This nanobody covers a largely helical surface, along with a neighbouring strand and loops, on a SWIM-type domain-containing protein from Pseudovibrio exalbescens.

Target: MPSFTFDLKPQNERQQRVHVVYGPGTFSMICSCGSRTVCRHMVSLLAAETEQLTSNNAQELEMVVAQFKAEVVPVYQQQVKDEEIA

Starting nanobody: QVQLQESGGGLVQAGGSLRLSCAASGSTLSNYYVGWYRQAPGKEREQVAGIFSYAVIYYADSVKGRFTISRDNDTVYLQMNSLKPEDTAVYYCAAPLLGATMPTRTPVYWGQGTQVTVSS

Structures and effects all come from computer prediction, not experiment. Mutations are always in the nanobody, whose numbering is sequential rather than antibody-style. Each mutant is built from and compared with the reference, the best design so far.

Do Ser53Glu and Ile57Pro, in CDR2, do anything to predicted binding?

Result: Yes, they weaken it. Ser53 grazes the target's Val43, Ala47 and Glu49, while Ile57 rests on its Lys69 and Val73. The mutant cannot be placed reliably. Charge repulsion or proline's constrained backbone could be responsible.

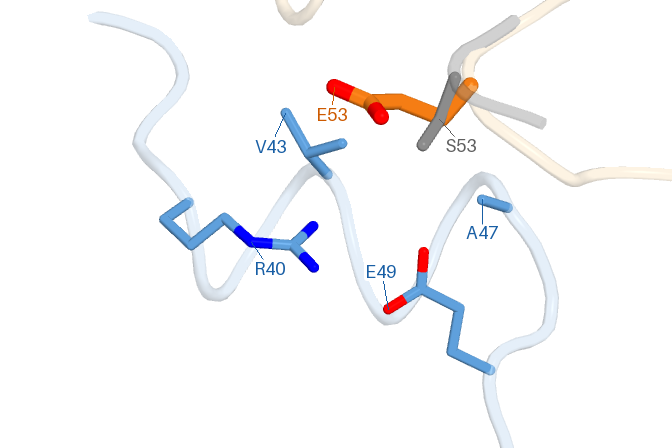
Ser53Glu overlaid on the reference pose near Val43, Ala47 and Glu49, with the old side chain gray, the new one orange and target residues blue. The close-ups each come from a single predicted structure, whose polar contacts are dashed; a bond that most other predictions lack is treated as absent in the text.

Before ordering Thr106Ile, in CDR3, should we expect it to hurt binding?

Result: Yes, predicted binding suffers. Thr106 hydrogen-bonds to the target's Gln79 through its backbone, which isoleucine could also do. The mutant's pose is uncertain, leaving the loss unexplained.

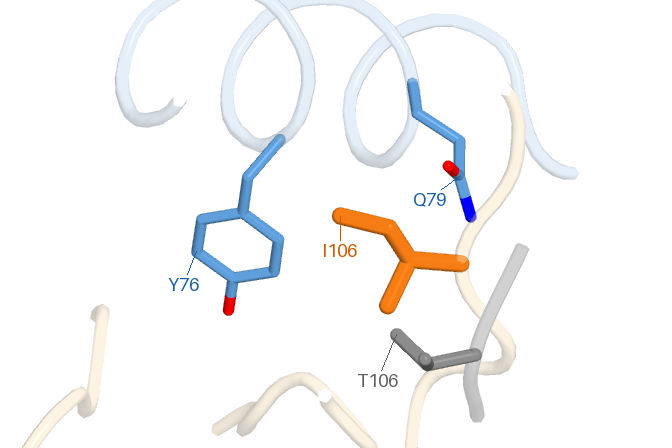
Thr106Ile beside the target's Tyr76 and Gln79.

Is pairing Tyr33Asn with Thr104Gly harmful or helpful?

Result: Very harmful, the prediction says. In CDR1, Tyr33 leans on the target's Val73; in CDR3, Thr104 skims its Tyr76 and Gln79. No dependable pose emerges, perhaps because an aromatic contact is gone or glycine loosens the loop.

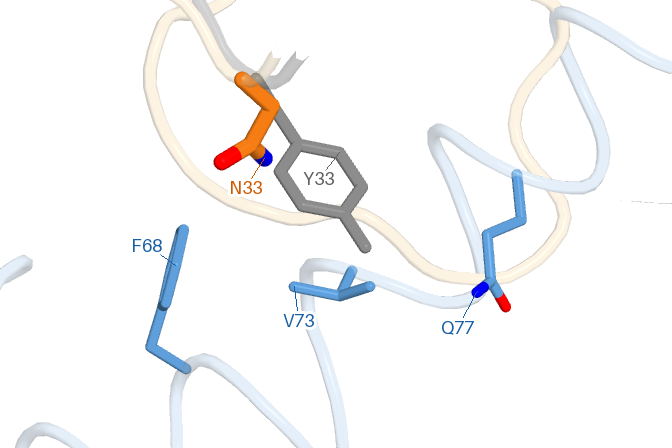
Tyr33Asn overlaid on the reference pose, with the target's Phe68, Val73 and Gln77.

Do Pro96Val and Gly99Arg, in CDR3, change modelled binding at all?

Result: Not really. Valine keeps proline's contact with the target's Tyr76 but loses its Val80, and arginine, like glycine, only brushes its Val38. The reference stays.

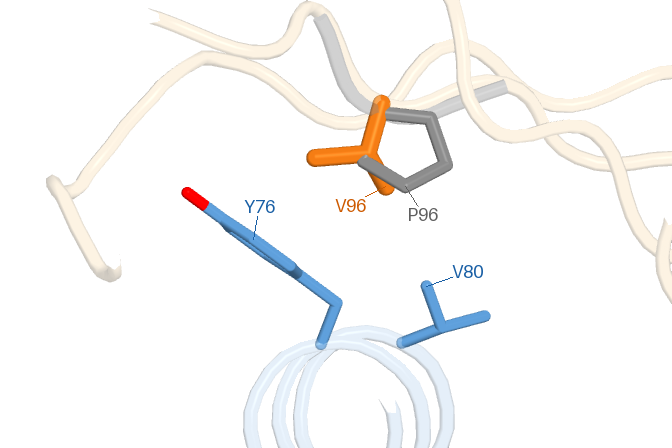
Pro96Val beside the target's Tyr76 and Val80.

Would ordering Tyr54Arg with Thr104Arg cost us predicted binding?

Result: No, it helps greatly, and this becomes the reference. Tyr54, in CDR2, has no consistent partner, whereas Arg54 forms a salt bridge with the target's Glu51. Arg104 merely skims the target's Gln79. The nanobody's Tyr33 and Ser53 also gain hydrogen bonds, to the target's Gln77 and Leu46 backbone respectively. Charge pairing is a plausible cause, though the mutations are not separated.

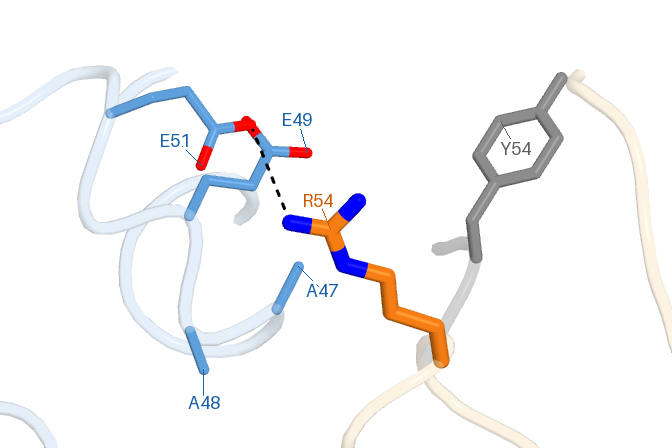
Tyr54Arg with the target's Ala47, Ala48, Glu49 and Glu51.

Are Val56Leu and Ala100Ile harmful or helpful together?

Result: Harmful, as modelled. In CDR2, Leu56 keeps valine's contacts with the target's Phe68 and Lys69 and adds Leu46 and Val65. In CDR3, Ile100 retains alanine's hold on the target's Met29 and Met42 and adds Arg36, Thr37 and Val38. The extra contacts do not explain the loss, though crowding might.

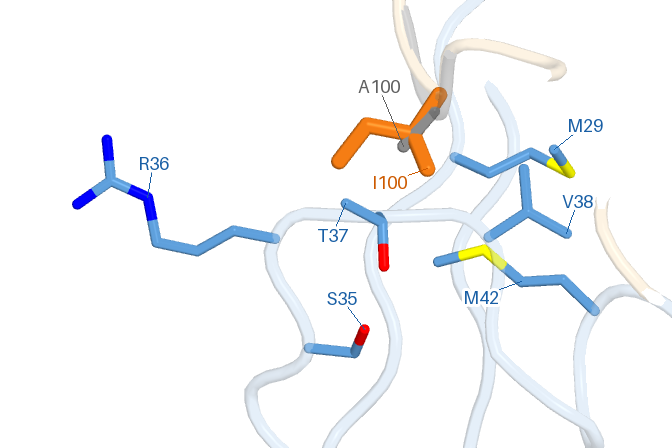
Ala100Ile among the target's Met29, Arg36, Thr37, Val38 and Met42.

Do Gly99Ser and Met102Phe, in CDR3, have any effect on predicted binding?

Result: Yes, they strengthen it, and both carry forward. Ser99 preserves glycine's backbone hydrogen bond to the target's Tyr76. Phe102 keeps methionine's backbone bond to the target's Phe27 and contacts with Val72 and Val75, while also lying against Gly25, Thr26 and Phe27. The ring may fill this space between strand and helix better, but serine could contribute too.

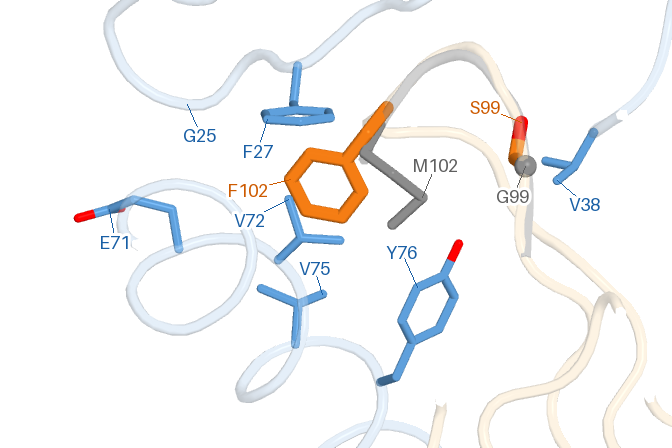
Met102Phe and Gly99Ser with the target's Gly25, Phe27, Val72, Val75 and Tyr76.

Before Phe52Leu goes on the order sheet, is it expected to hurt binding?

Result: No, it is predicted to help, and it joins the reference. This CDR2 position keeps the target's Leu46 and trades its Val43 for Phe68. The nanobody's Asn31 now meets the target's Cys39 and Val43, suggesting that the smaller, still hydrophobic side chain lets its neighbours settle in.

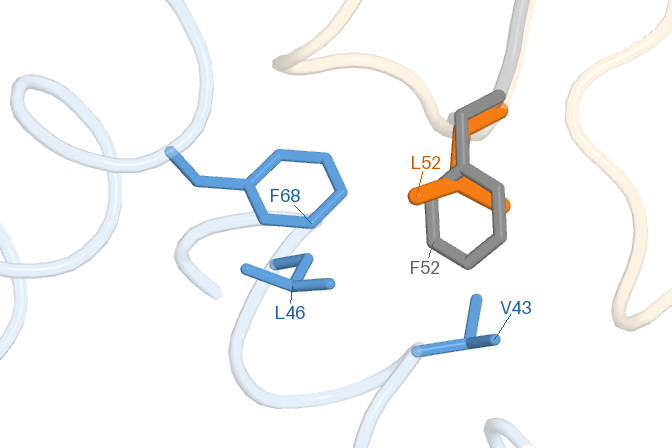
Phe52Leu among the target's Val43, Leu46 and Phe68.

Is Arg54Glu harmful or helpful?

Result: Harmful, by the prediction. Besides its salt bridge to the target's Glu51, Arg54 hydrogen-bonds to the backbone of Ala47 and Ala48 and touches Glu49. Glutamate keeps no stable contact, supporting the idea that this acidic patch prefers a positive charge.

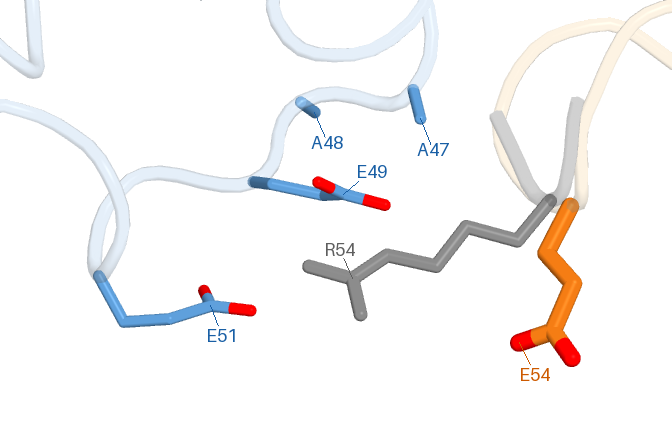
Arg54Glu facing the target's Ala47, Ala48, Glu49 and Glu51.

Do Thr101Leu and Phe102Asp, in CDR3, alter computed binding?

Result: Yes, they weaken it sharply, leaving no trustworthy pose. Thr101 only grazes the target's Phe27 and Ser28, but Phe102 nestles among its Phe27, Val72, Val75 and Tyr76. A charge in that hydrophobic site is the likelier culprit, although it is not tested alone.

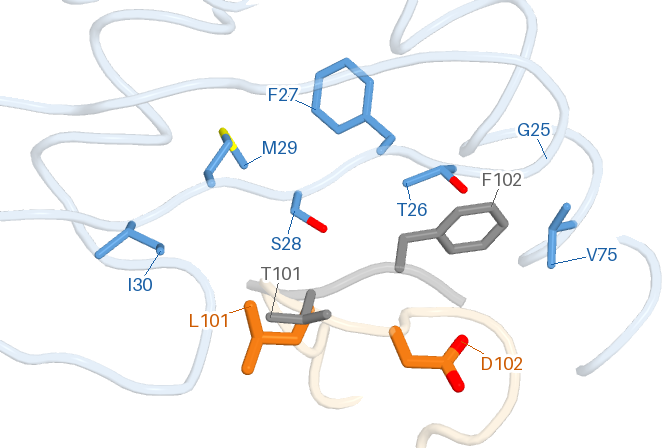
Phe102Asp and Thr101Leu near the target's Thr26, Phe27, Ser28 and Val75.

If we order Ser30Asp with Tyr58Trp, should we expect weaker binding?

Result: Yes, predicted binding drops. In CDR1, Asp30 brushes the target's Val43 as serine does; in CDR2, Trp58 makes fuller contact with its Gln77 than tyrosine. However, the nanobody's Asn31 loses the target's Cys39 and Val43, and Arg54 loses some contact with its Ala47, which may outweigh that gain.

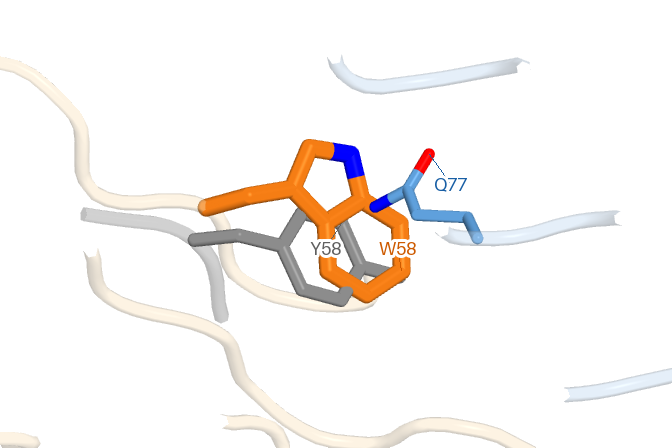
Tyr58Trp beside the target's Gln77.

Is Thr101Val, in CDR3, harmful or helpful?

Result: Neither, the prediction suggests, so the reference stands. Both side chains only skim the target's Phe27 and Ser28, and threonine's hydroxyl seems dispensable.

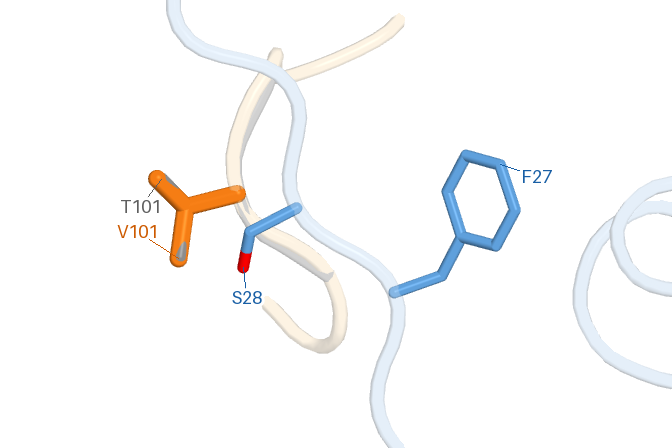
Thr101Val beside the target's Phe27 and Ser28.

Does Asn31Thr, in CDR1, do anything to predicted binding?

Result: Not really, and it is not kept. Threonine adds the target's Val38 to asparagine's contacts with Cys39 and Val43, while the nanobody's Arg45 loses a hydrogen bond to the target's Lys81 backbone. Either small polar residue appears to fit.

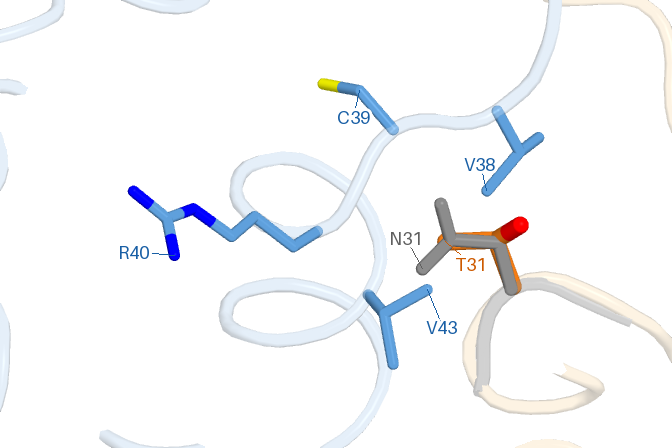
Asn31Thr near the target's Val38, Cys39 and Val43.

Before ordering Ser30His with Leu98Tyr, do we expect harm to binding?

Result: Yes, predicted binding suffers badly, and the pose becomes unreliable. Ser30 is peripheral, just reaching the target's Val43. Leu98, in CDR3, sits against the target's Val38 and Tyr76 and pairs backbones with that valine. Tyrosine may be too bulky there, though histidine could share the blame.

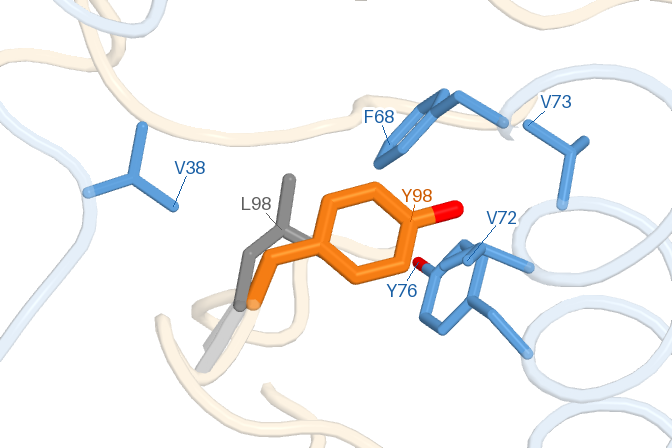
Leu98Tyr among the target's Val38, Phe68, Val72 and Tyr76.

Is Thr106Tyr harmful or helpful?

Result: Neither, as computed, leaving the reference unchanged. Tyrosine keeps the backbone hydrogen bond to the target's Gln79 and reaches its Thr37. Size alone therefore seems unlikely to explain the earlier loss with isoleucine.

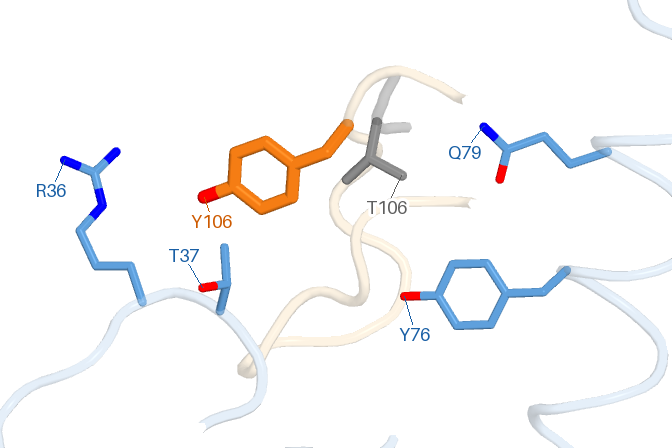
Thr106Tyr with the target's Thr37, Tyr76 and Gln79.

Does Leu97Tyr, in CDR3, affect modelled binding at all?

Result: Yes, it weakens it greatly. Leucine rests on the target's Thr37, whereas tyrosine only grazes that residue and Tyr76. The nanobody's Arg54 and Ala55 also lose hydrogen bonds to the target's Ala48 and Lys69 respectively, so the ring may disturb the wider fit.

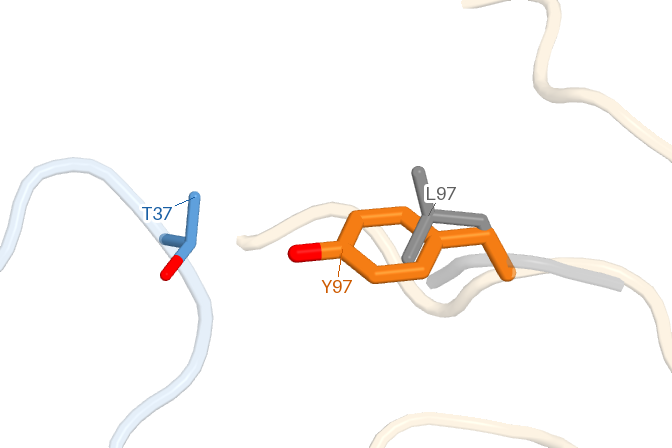
Leu97Tyr beside the target's Thr37.

Would ordering Phe102Met with Pro103Arg, in CDR3, cost us predicted binding?

Result: Yes, it falls. Methionine keeps the backbone bond to the target's Phe27 but gives up the ring's side-chain contacts with Phe27, Val75 and Tyr76. Arginine loses proline's contact with the target's Thr26 and finds no lasting replacement. Either loss could matter.

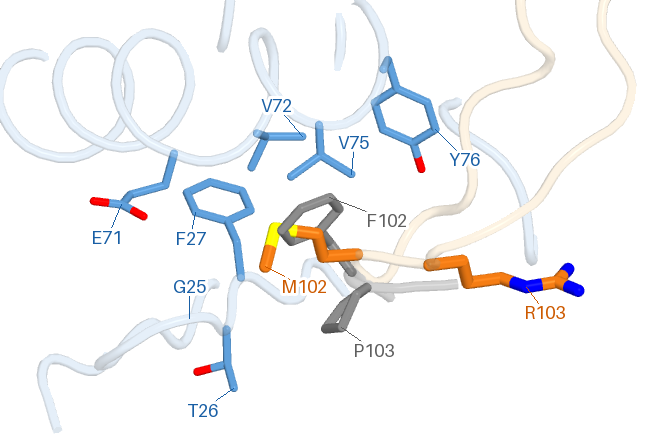
Phe102Met and Pro103Arg near the target's Thr26, Phe27, Val72, Val75 and Tyr76.

The best design carries Phe52Leu, Tyr54Arg, Gly99Ser, Met102Phe and Thr104Arg. It is predicted to bind far better than the start, with a confidently modelled interface.

Final nanobody: QVQLQESGGGLVQAGGSLRLSCAASGSTLSNYYVGWYRQAPGKEREQVAGILSRAVIYYADSVKGRFTISRDNDTVYLQMNSLKPEDTAVYYCAAPLLSATFPRRTPVYWGQGTQVTVSS

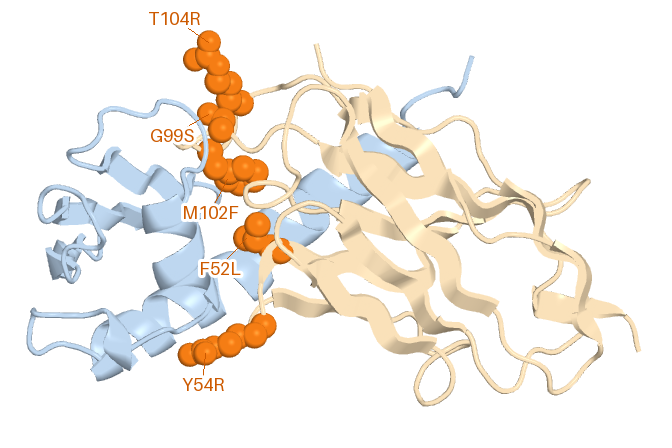
The final complex, with the target pale blue, the nanobody pale orange and side chains that differ from the start as orange spheres.

What does this target want? In CDR2, the predictions favor arginine at 54, facing the target's Glu51, and leucine over phenylalanine at 52, against its Leu46 and Phe68. In CDR3, they favor leucine at 97 and, less certainly because the evidence comes from paired mutations, leucine at 98 and phenylalanine at 102, by the target's Phe27, Val72, Val75 and Tyr76.

The favored design also pairs the backbones of its residues 98, 100 and 102 with the target's Val38, Met29 and Phe27. Its Tyr33 meets the target's Val73 and Gln77, while the untested framework residues Tyr37, Arg45 and Trp110 cover the region from the target's Val80 to Ile85.

Nanobody positions 31 and 101 tolerate conservative swaps. The predictions disfavor glutamate at 54, tyrosine at 97, isoleucine at 106 and, tentatively, aspartate at 102 and tyrosine at 98. They reward matched charge and fit more consistently than added bulk.